User: The target is a PadR-like family transcriptional regulator from Roseobacteraceae.

Target sequence: MRISGRPLEILLFLSNFPQESFAGYSLSKSLGISSGTLYPLLVKLEEAGLLDSQWEDGDPQELGRPRRRYYKVNGQGIAALNEKMRSIHPQFEPVVTGDPVINSVLGAK

Starting binder: MTLEELLKILKEIAKEIAKTVKDEEEASDKLIVYLYYLLREYRKQNPEVSDGEFKEIAGVMVKAARKAIEELKKAR

Co-folded model of the target and the binder:
Amino acid sequence: MRISGRPLEILLFLSNFPQESFAGYSLSKSLGISSGTLYPLLVKLEEAGLLDSQWEDGDPQELGRPRRRYYKVNGQGIAALNEKMRSIHPQFEPVVTGDPVINSVLGAK
Amino acid sequence: MTLEELLKILKEIAKEIAKTVKDEEEASDKLIVYLYYLLREYRKQNPEVSDGEFKEIAGVMVKAARKAIEELKKAR
């Protein structure tokens, strides 16, 4: 699977919360990605082995509602993200950029 | 560092990327990667910010990054 565009946004967001599982609706809200766009991408990312997902425990009859599906980035997803990041950004470190605006924000202290 | 300052810097980074990267997908991906490095640094400088507040900030910044790329494409 190609890690670019929306898939990249999803992985980067999840990587900031690597121990947390997210319901699809929470990801849709946080990322501003419609459900019709988001869910097929989550399926593709899971099929690529970059996310884990699980249904809530219990039968819908017992819950009184549909079960929710939760998603969490896994070690392969983080590794793929890190490889993509290395391929894109050789000079983001504040100490090495030399752009005074970037340096001032990223902790020139 | 405030969210307003973070948004200003994102726009400056987008301008620099637009000068040096012709491919739209590459430029977009590069801005997204810079955004998450900025967010990680923001979190280091502001450890008192809750996970919930940080999630909202991250969502706002992702949406701003998309808008910034779109605006720069129209301005060329």

Reply: Every structure and outcome here is a computed prediction, with no binding measured.

User: Is the K44R variant predicted to bind more strongly than the starting design?

Reply: No, the two are predicted to be equivalent. Position 44, in the binder's second helix, makes no lasting contact with the target as either lysine or arginine, and the charge is unchanged. The starting design remains the incumbent.

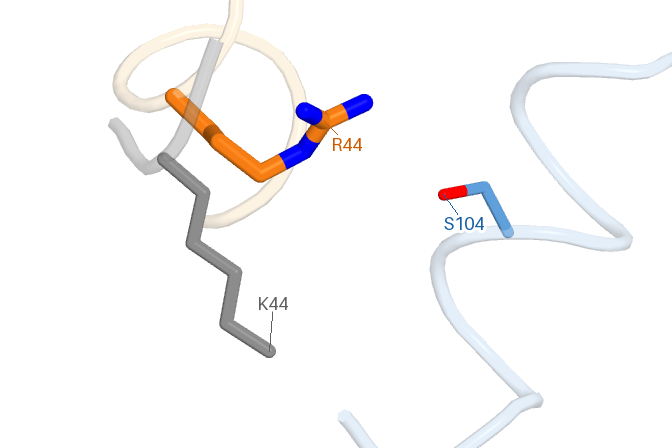
K44R near target Ser104, with the old side chain gray, the new one orange and target residues blue. Here and below, any dashes link polar atoms that lie close in one sampled model; some don't hold up in repeat predictions, and the text doesn't count them.

User: Following K55S, how does the binder compare with the incumbent?

Reply: It is predicted to bind comparably, so Lys55 stays. In the third helix, this lysine lies against target Phe17 and Phe22 and forms a salt bridge with Glu20. Serine keeps only the Phe17 contact, which suggests the salt bridge is dispensable.

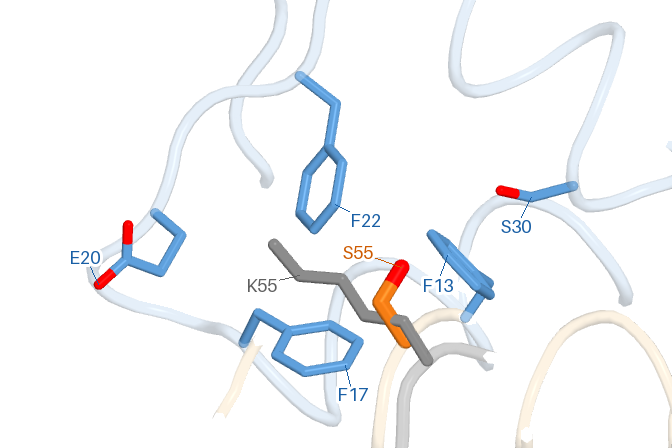
K55S with target Phe13, Phe17, Glu20, Phe22 and Ser30.

User: In which direction does E25K push binding?

Reply: Downward, in the prediction, so it is dropped. Binder Glu25, early in the second helix, forms a salt bridge with target Arg2 and a hydrogen bond with Ser4. Lysine loses both, and its positive charge may be repelled by Arg2.

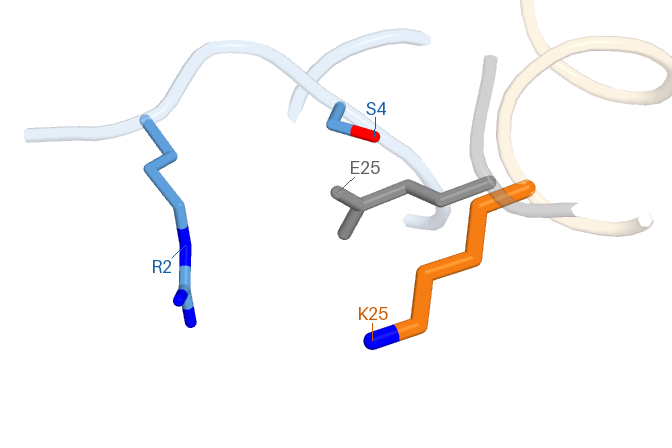
E25K with target Arg2 and Ser4.

User: Could E25V boost affinity for the target?

Reply: No, predicted binding stays level, and Glu25 is retained. Valine also gives up the salt bridge and hydrogen bond, only grazing target Ser4. The trouble with lysine therefore seems to be its charge more than the lost bonds.

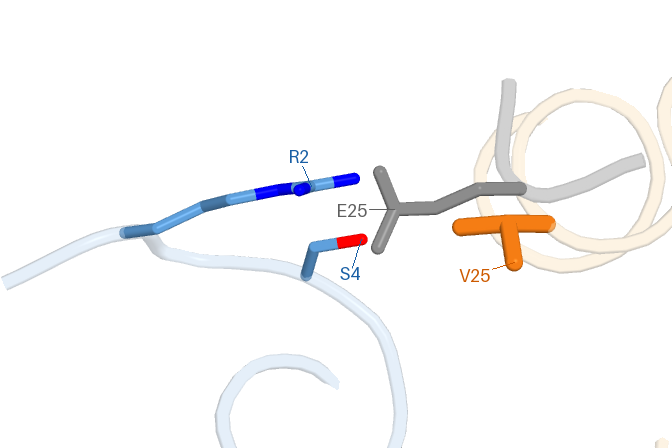
E25V with target Arg2 and Ser4.

User: Does binding survive F54R intact?

Reply: Yes, it is predicted to hold without improving, so the incumbent stands. Phe54, in the binder's third helix, rests against target Asn16 and Phe17. Arginine keeps the Phe17 contact, and binder Ala58 joins it there, while binder Arg43 loses its hydrogen bond to the Asn16 backbone. An aromatic ring appears optional here.

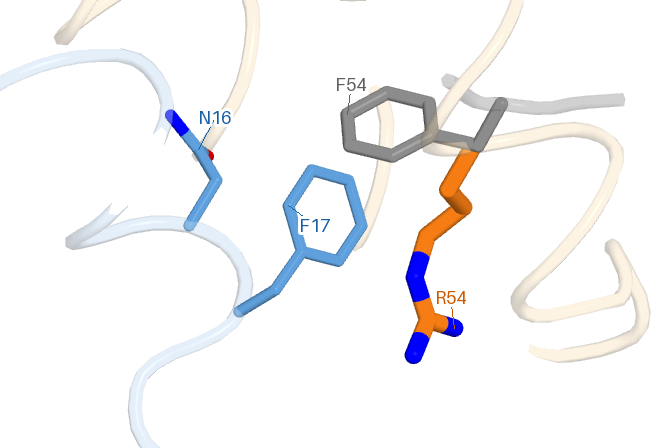
F54R with target Asn16 and Phe17.

User: Is the Y36N variant a stronger binder than the incumbent?

Reply: Yes, it is predicted to be stronger, and it becomes the incumbent. Tyr36, in the middle of the second helix, packs against target Leu12. Asparagine keeps that contact, adds Met85 and hydrogen-bonds to Asn16. A smaller amide probably suits this spot because it fits beside the hydrophobic residues while offering Asn16 a polar partner.

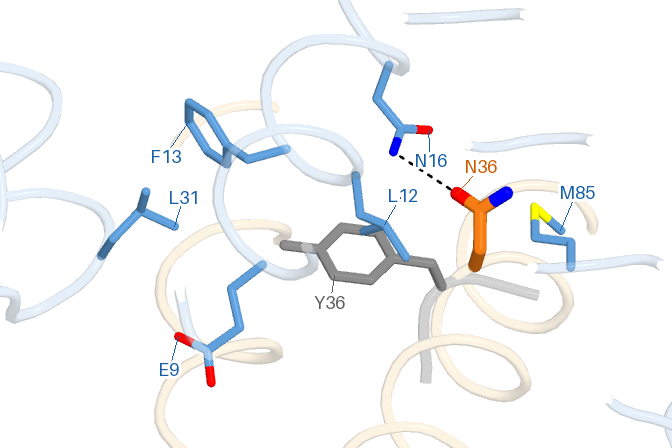
Y36N with target Glu9, Leu12, Phe13, Asn16, Leu31 and Met85.

User: How does the binder compare after E25S?

Reply: It is expected to bind comparably, and the substitution is not kept. Serine drops the glutamate's bonds to target Arg2 and Ser4 and merely brushes Ser4. As with valine, a neutral side chain seems acceptable.

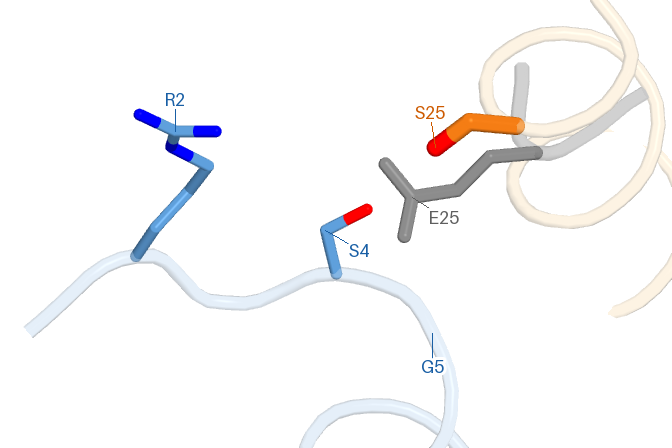
E25S with target Arg2, Ser4 and Gly5.

User: Which way does V62I move binding?

Reply: Upward, by the prediction, making this the new incumbent. Val62, in the third helix, touches target Glu9 and Leu31. Isoleucine keeps both and also reaches Leu12 and Phe13. Its extra carbon likely fills out this hydrophobic patch while preserving valine's branched shape.

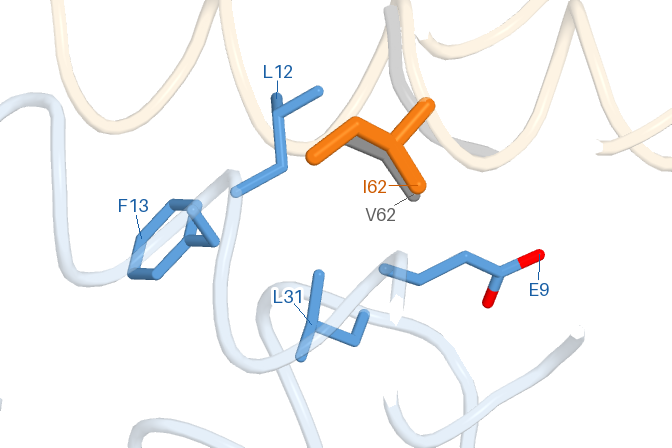
V62I with target Glu9, Leu12, Phe13 and Leu31.

User: Could I17K/Y34F/Q45Y raise affinity?

Reply: No, computed binding stays level, so none is carried forward. Binder positions 17 and 45 stay clear of the target. Tyr34, in the second helix, hydrogen-bonds to the backbone of target Phe92 and lies against Phe92 and Pro94. Phenylalanine lacks the hydroxyl and loses these contacts, but binder Tyr37 now meets Phe92, perhaps compensating.

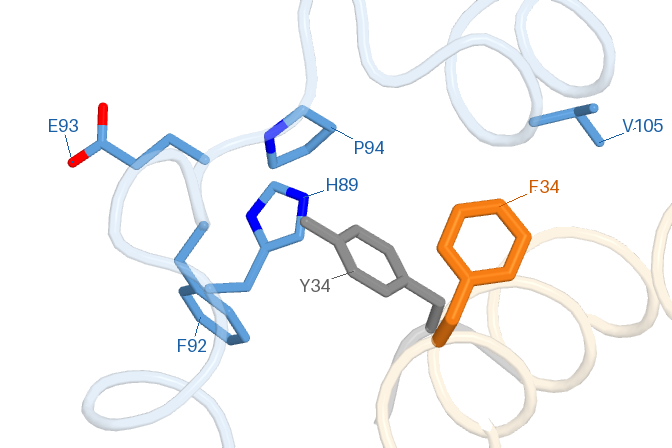
Y34F with target His89, Phe92, Glu93, Pro94 and Val105.

User: Does binding come through E12N/D29S/Y34G intact?

Reply: No, it is predicted to weaken, and the incumbent stays. Asp29, in the binder's second helix, forms a salt bridge with target Lys84, hydrogen-bonds to Ser4 and the Gly5 backbone, and touches Leu8. Serine leaves only faint contacts. Gly34 gives up the tyrosine's hold on target Phe92 and Pro94, and glycine tends to loosen a helix. Binder Asn12 gains a contact with target Ile102. The losses at 29 and 34 are both plausible causes, but cannot be separated.

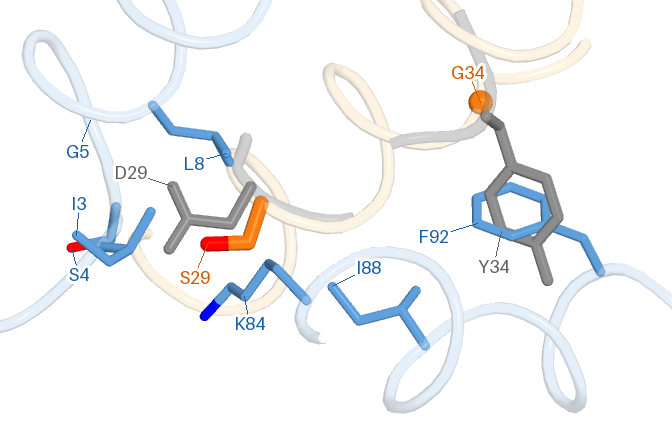
D29S and Y34G with target Ile3, Ser4, Gly5, Leu8, Lys84, Ile88 and Phe92.

User: Is M1K/I17L/E25Q stronger than the incumbent?

Reply: No, it is modelled as equivalent and is set aside. The binder's terminal Lys1 reaches target Val101, and Leu17, in the first helix, skims Phe92. Gln25 loses the glutamate's hydrogen bond to target Ser4, again consistent with this position tolerating neutral residues.

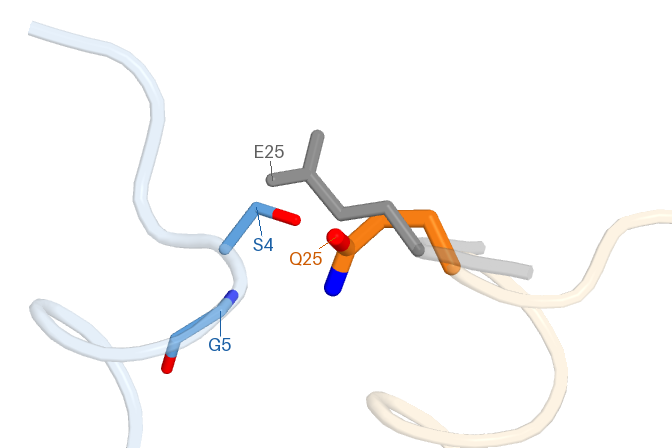
E25Q with target Ser4 and Gly5.

User: Following Y37E/I62L/R66I, how does the binder compare?

Reply: It is predicted to bind far worse, and the variant is discarded. Arg66, in the third helix, forms a salt bridge with target Glu9 and hydrogen-bonds to the backbone of Leu31 and Gly32, despite the like charge of nearby Arg6. Isoleucine can only rest against Glu9. Binder Leu62 keeps target Leu31 but loses Glu9, Leu12 and Phe13, while Glu37 trades light contacts with Val105 and Leu106 for Ile102. The combined losses at 62 and 66 are the likeliest explanation, though no substitution is isolated.

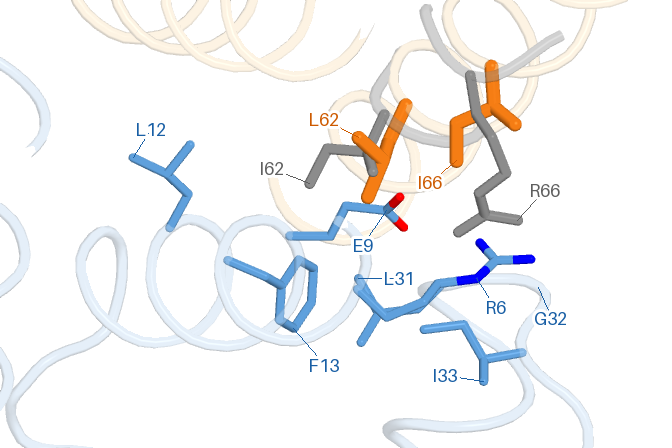
R66I and I62L with target Arg6, Glu9, Leu12, Phe13, Leu31, Gly32 and Ile33.

User: In which direction does A18V/N36Q/R43K push binding?

Reply: Upward, according to the prediction, and all three enter the incumbent. Binder Gln36 keeps the asparagine's packing with target Leu12 and Met85 and its hydrogen bond to Asn16. Position 18, in the first helix, remains off the interface, and Lys43 loses the arginine's faint contacts with target Asn16 and Phe17. The contacts do not explain the gain, and no single substitution can take the credit.

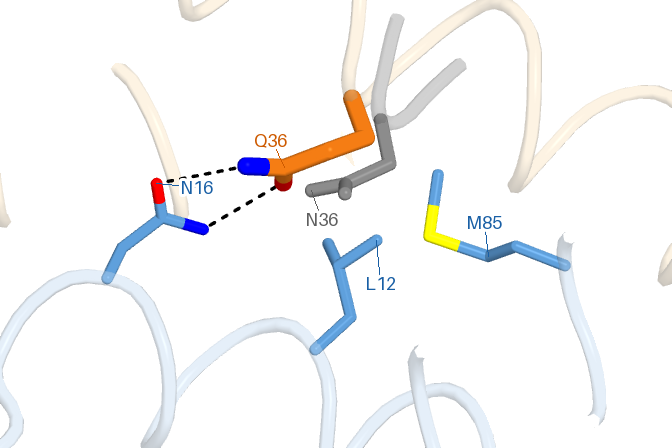
N36Q with target Leu12, Asn16 and Met85.

User: Could D29P/K30E/G59A boost affinity?

Reply: No, predicted binding falls, so they are dropped. Binder Pro29 touches target Leu8 and Ile88 but loses the aspartate's bonds to Ser4, Gly5 and Lys84, and binder Glu25 also lets go of Ser4. Glu30 lies against target Ile88 as the lysine does, and Ala59, in the third helix, meets target Ser30. The lost polar bonds may contribute, but the cause is not isolated.

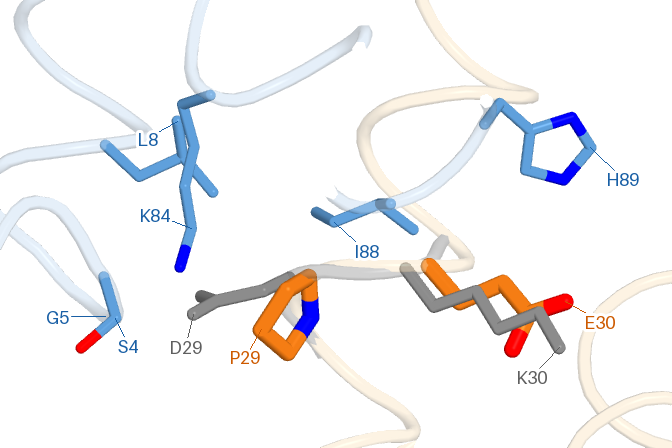
D29P and K30E with target Ser4, Gly5, Leu8, Lys84, Ile88 and His89.

User: Does binding survive V21I/K30E/R40N?

Reply: Yes, it is predicted to stay the same, leaving the incumbent in place. Binder position 21, in a loop, has no target contact either way. Glu30 exchanges the lysine's packing against target Ile88 for a hydrogen bond to His89, and Asn40 meets Pro94 where arginine grazes Phe92. K30E alone therefore seems an unlikely cause of the previous decline.

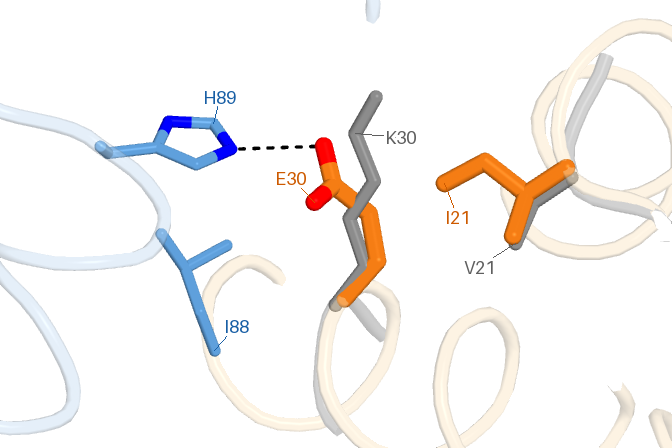
K30E and V21I with target Ile88 and His89.

User: Is the S28H/D29P/Y34H variant a stronger binder?

Reply: No, it is computed to be equivalent and is not adopted. Pro29 again loses the aspartate's polar bonds, and His34 loses the tyrosine's contacts, which in this incumbent are with target His89, Ile102 and Leu106. Binder His28, however, packs against target Gly5 and Glu9 and hydrogen-bonds to Glu9, which serine only brushes. That may offset the losses, but in any case Asp29 is not always required.

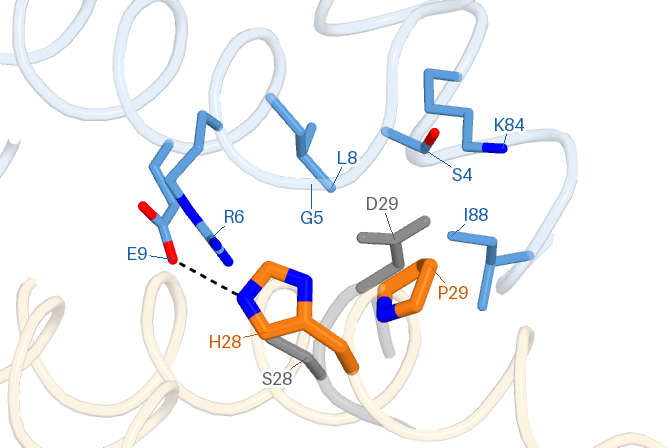
D29P and S28H with target Ser4, Gly5, Arg6, Leu8, Glu9, Lys84 and Ile88.

User: How does the binder compare following I13F/L35I/Y37K?

Reply: It is predicted to bind comparably, so nothing changes. In the incumbent, binder Tyr37 lies along target Phe92, Glu93 and Pro94, hydrogen-bonding to that loop's backbone. Lysine loses all of this. Binder Phe13 gives up a faint contact with target Ile102, and position 35 skims Leu12 either way. The tyrosine's partners shift between models, so its hold on the loop may matter little.

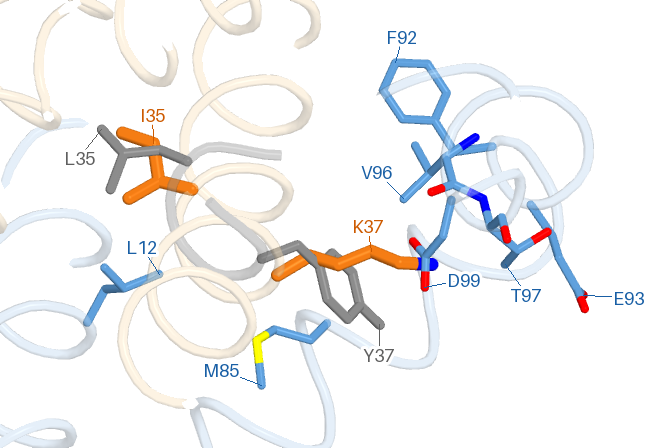
Y37K and L35I with target Leu12, Met85, Phe92, Glu93, Val96, Thr97 and Asp99.

User: Which way does D51Q push binding?

Reply: Nowhere, in the prediction, and Asp51 stays. At the start of the third helix, the aspartate just reaches target Phe17. The longer glutamine settles against that ring, but contact at this edge apparently adds little.

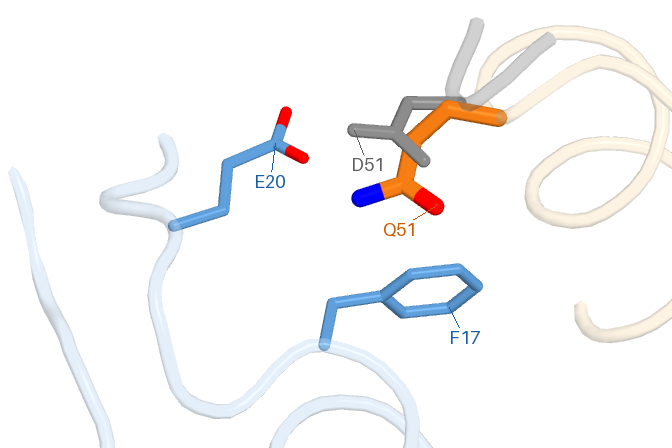
D51Q with target Phe17 and Glu20.

User: Could S28H on its own boost affinity?

Reply: No, modelled binding stays level, and Ser28 remains. Histidine again touches target Gly5 and hydrogen-bonds to Glu9, while binder Glu25 loses its Gly5 contact. Glu9 already pairs with binder Arg66, so another partner may offer little.

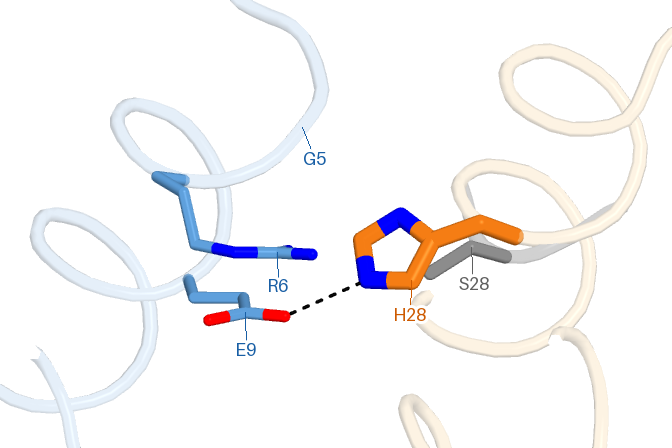
S28H with target Gly5, Arg6 and Glu9.

User: Which design is best overall, and what does this target want from a binder?

Reply: The best carries A18V/Y36Q/R43K/V62I. It is predicted to bind far better than the starting design, with a confidently modelled interface.

Final binder: MTLEELLKILKEIAKEIVKTVKDEEEASDKLIVYLQYLLREYKKQNPEVSDGEFKEIAGVMIKAARKAIEELKKAR

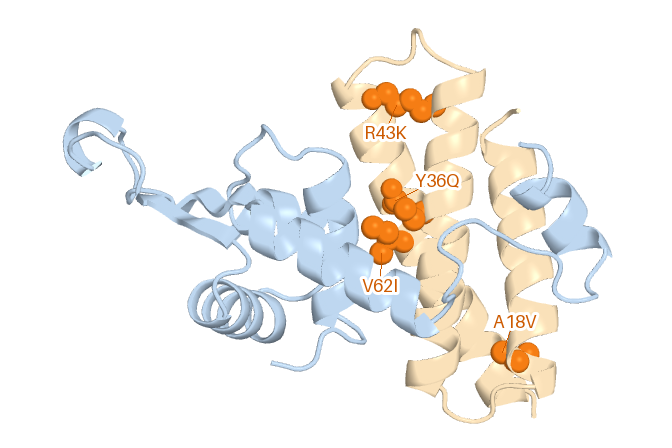
The whole final complex, with the target pale blue, the binder pale orange and side chains that differ from the start as orange spheres.

The predictions favor a binder whose second and third helices cover the target's hydrophobic surface around Leu8, Leu12, Phe13, Leu31, Met85 and Ile88. The clearest preferences are for an amide at binder position 36, packing against Leu12 and Met85 while hydrogen-bonding to Asn16, and isoleucine at 62, reaching Leu12, Phe13 and Leu31. Binder Ile32 and Val33 add hydrophobic packing, though neither is varied.

On less direct evidence, they favor keeping binder Arg66 for target Glu9 and the backbone of Leu31 and Gly32. Binder Asp29 suits target Ser4 and Lys84, although one variant does without it. Binder position 25 accepts acidic or neutral side chains, and positions 28, 44, 51, 54 and 55 tolerate the substitutions tried without predicted gain.

The things to avoid are lysine at binder position 25, beside target Arg2, and combinations that strip contacts from 62 and 66, or replace Asp29 and Tyr34 with very small residues.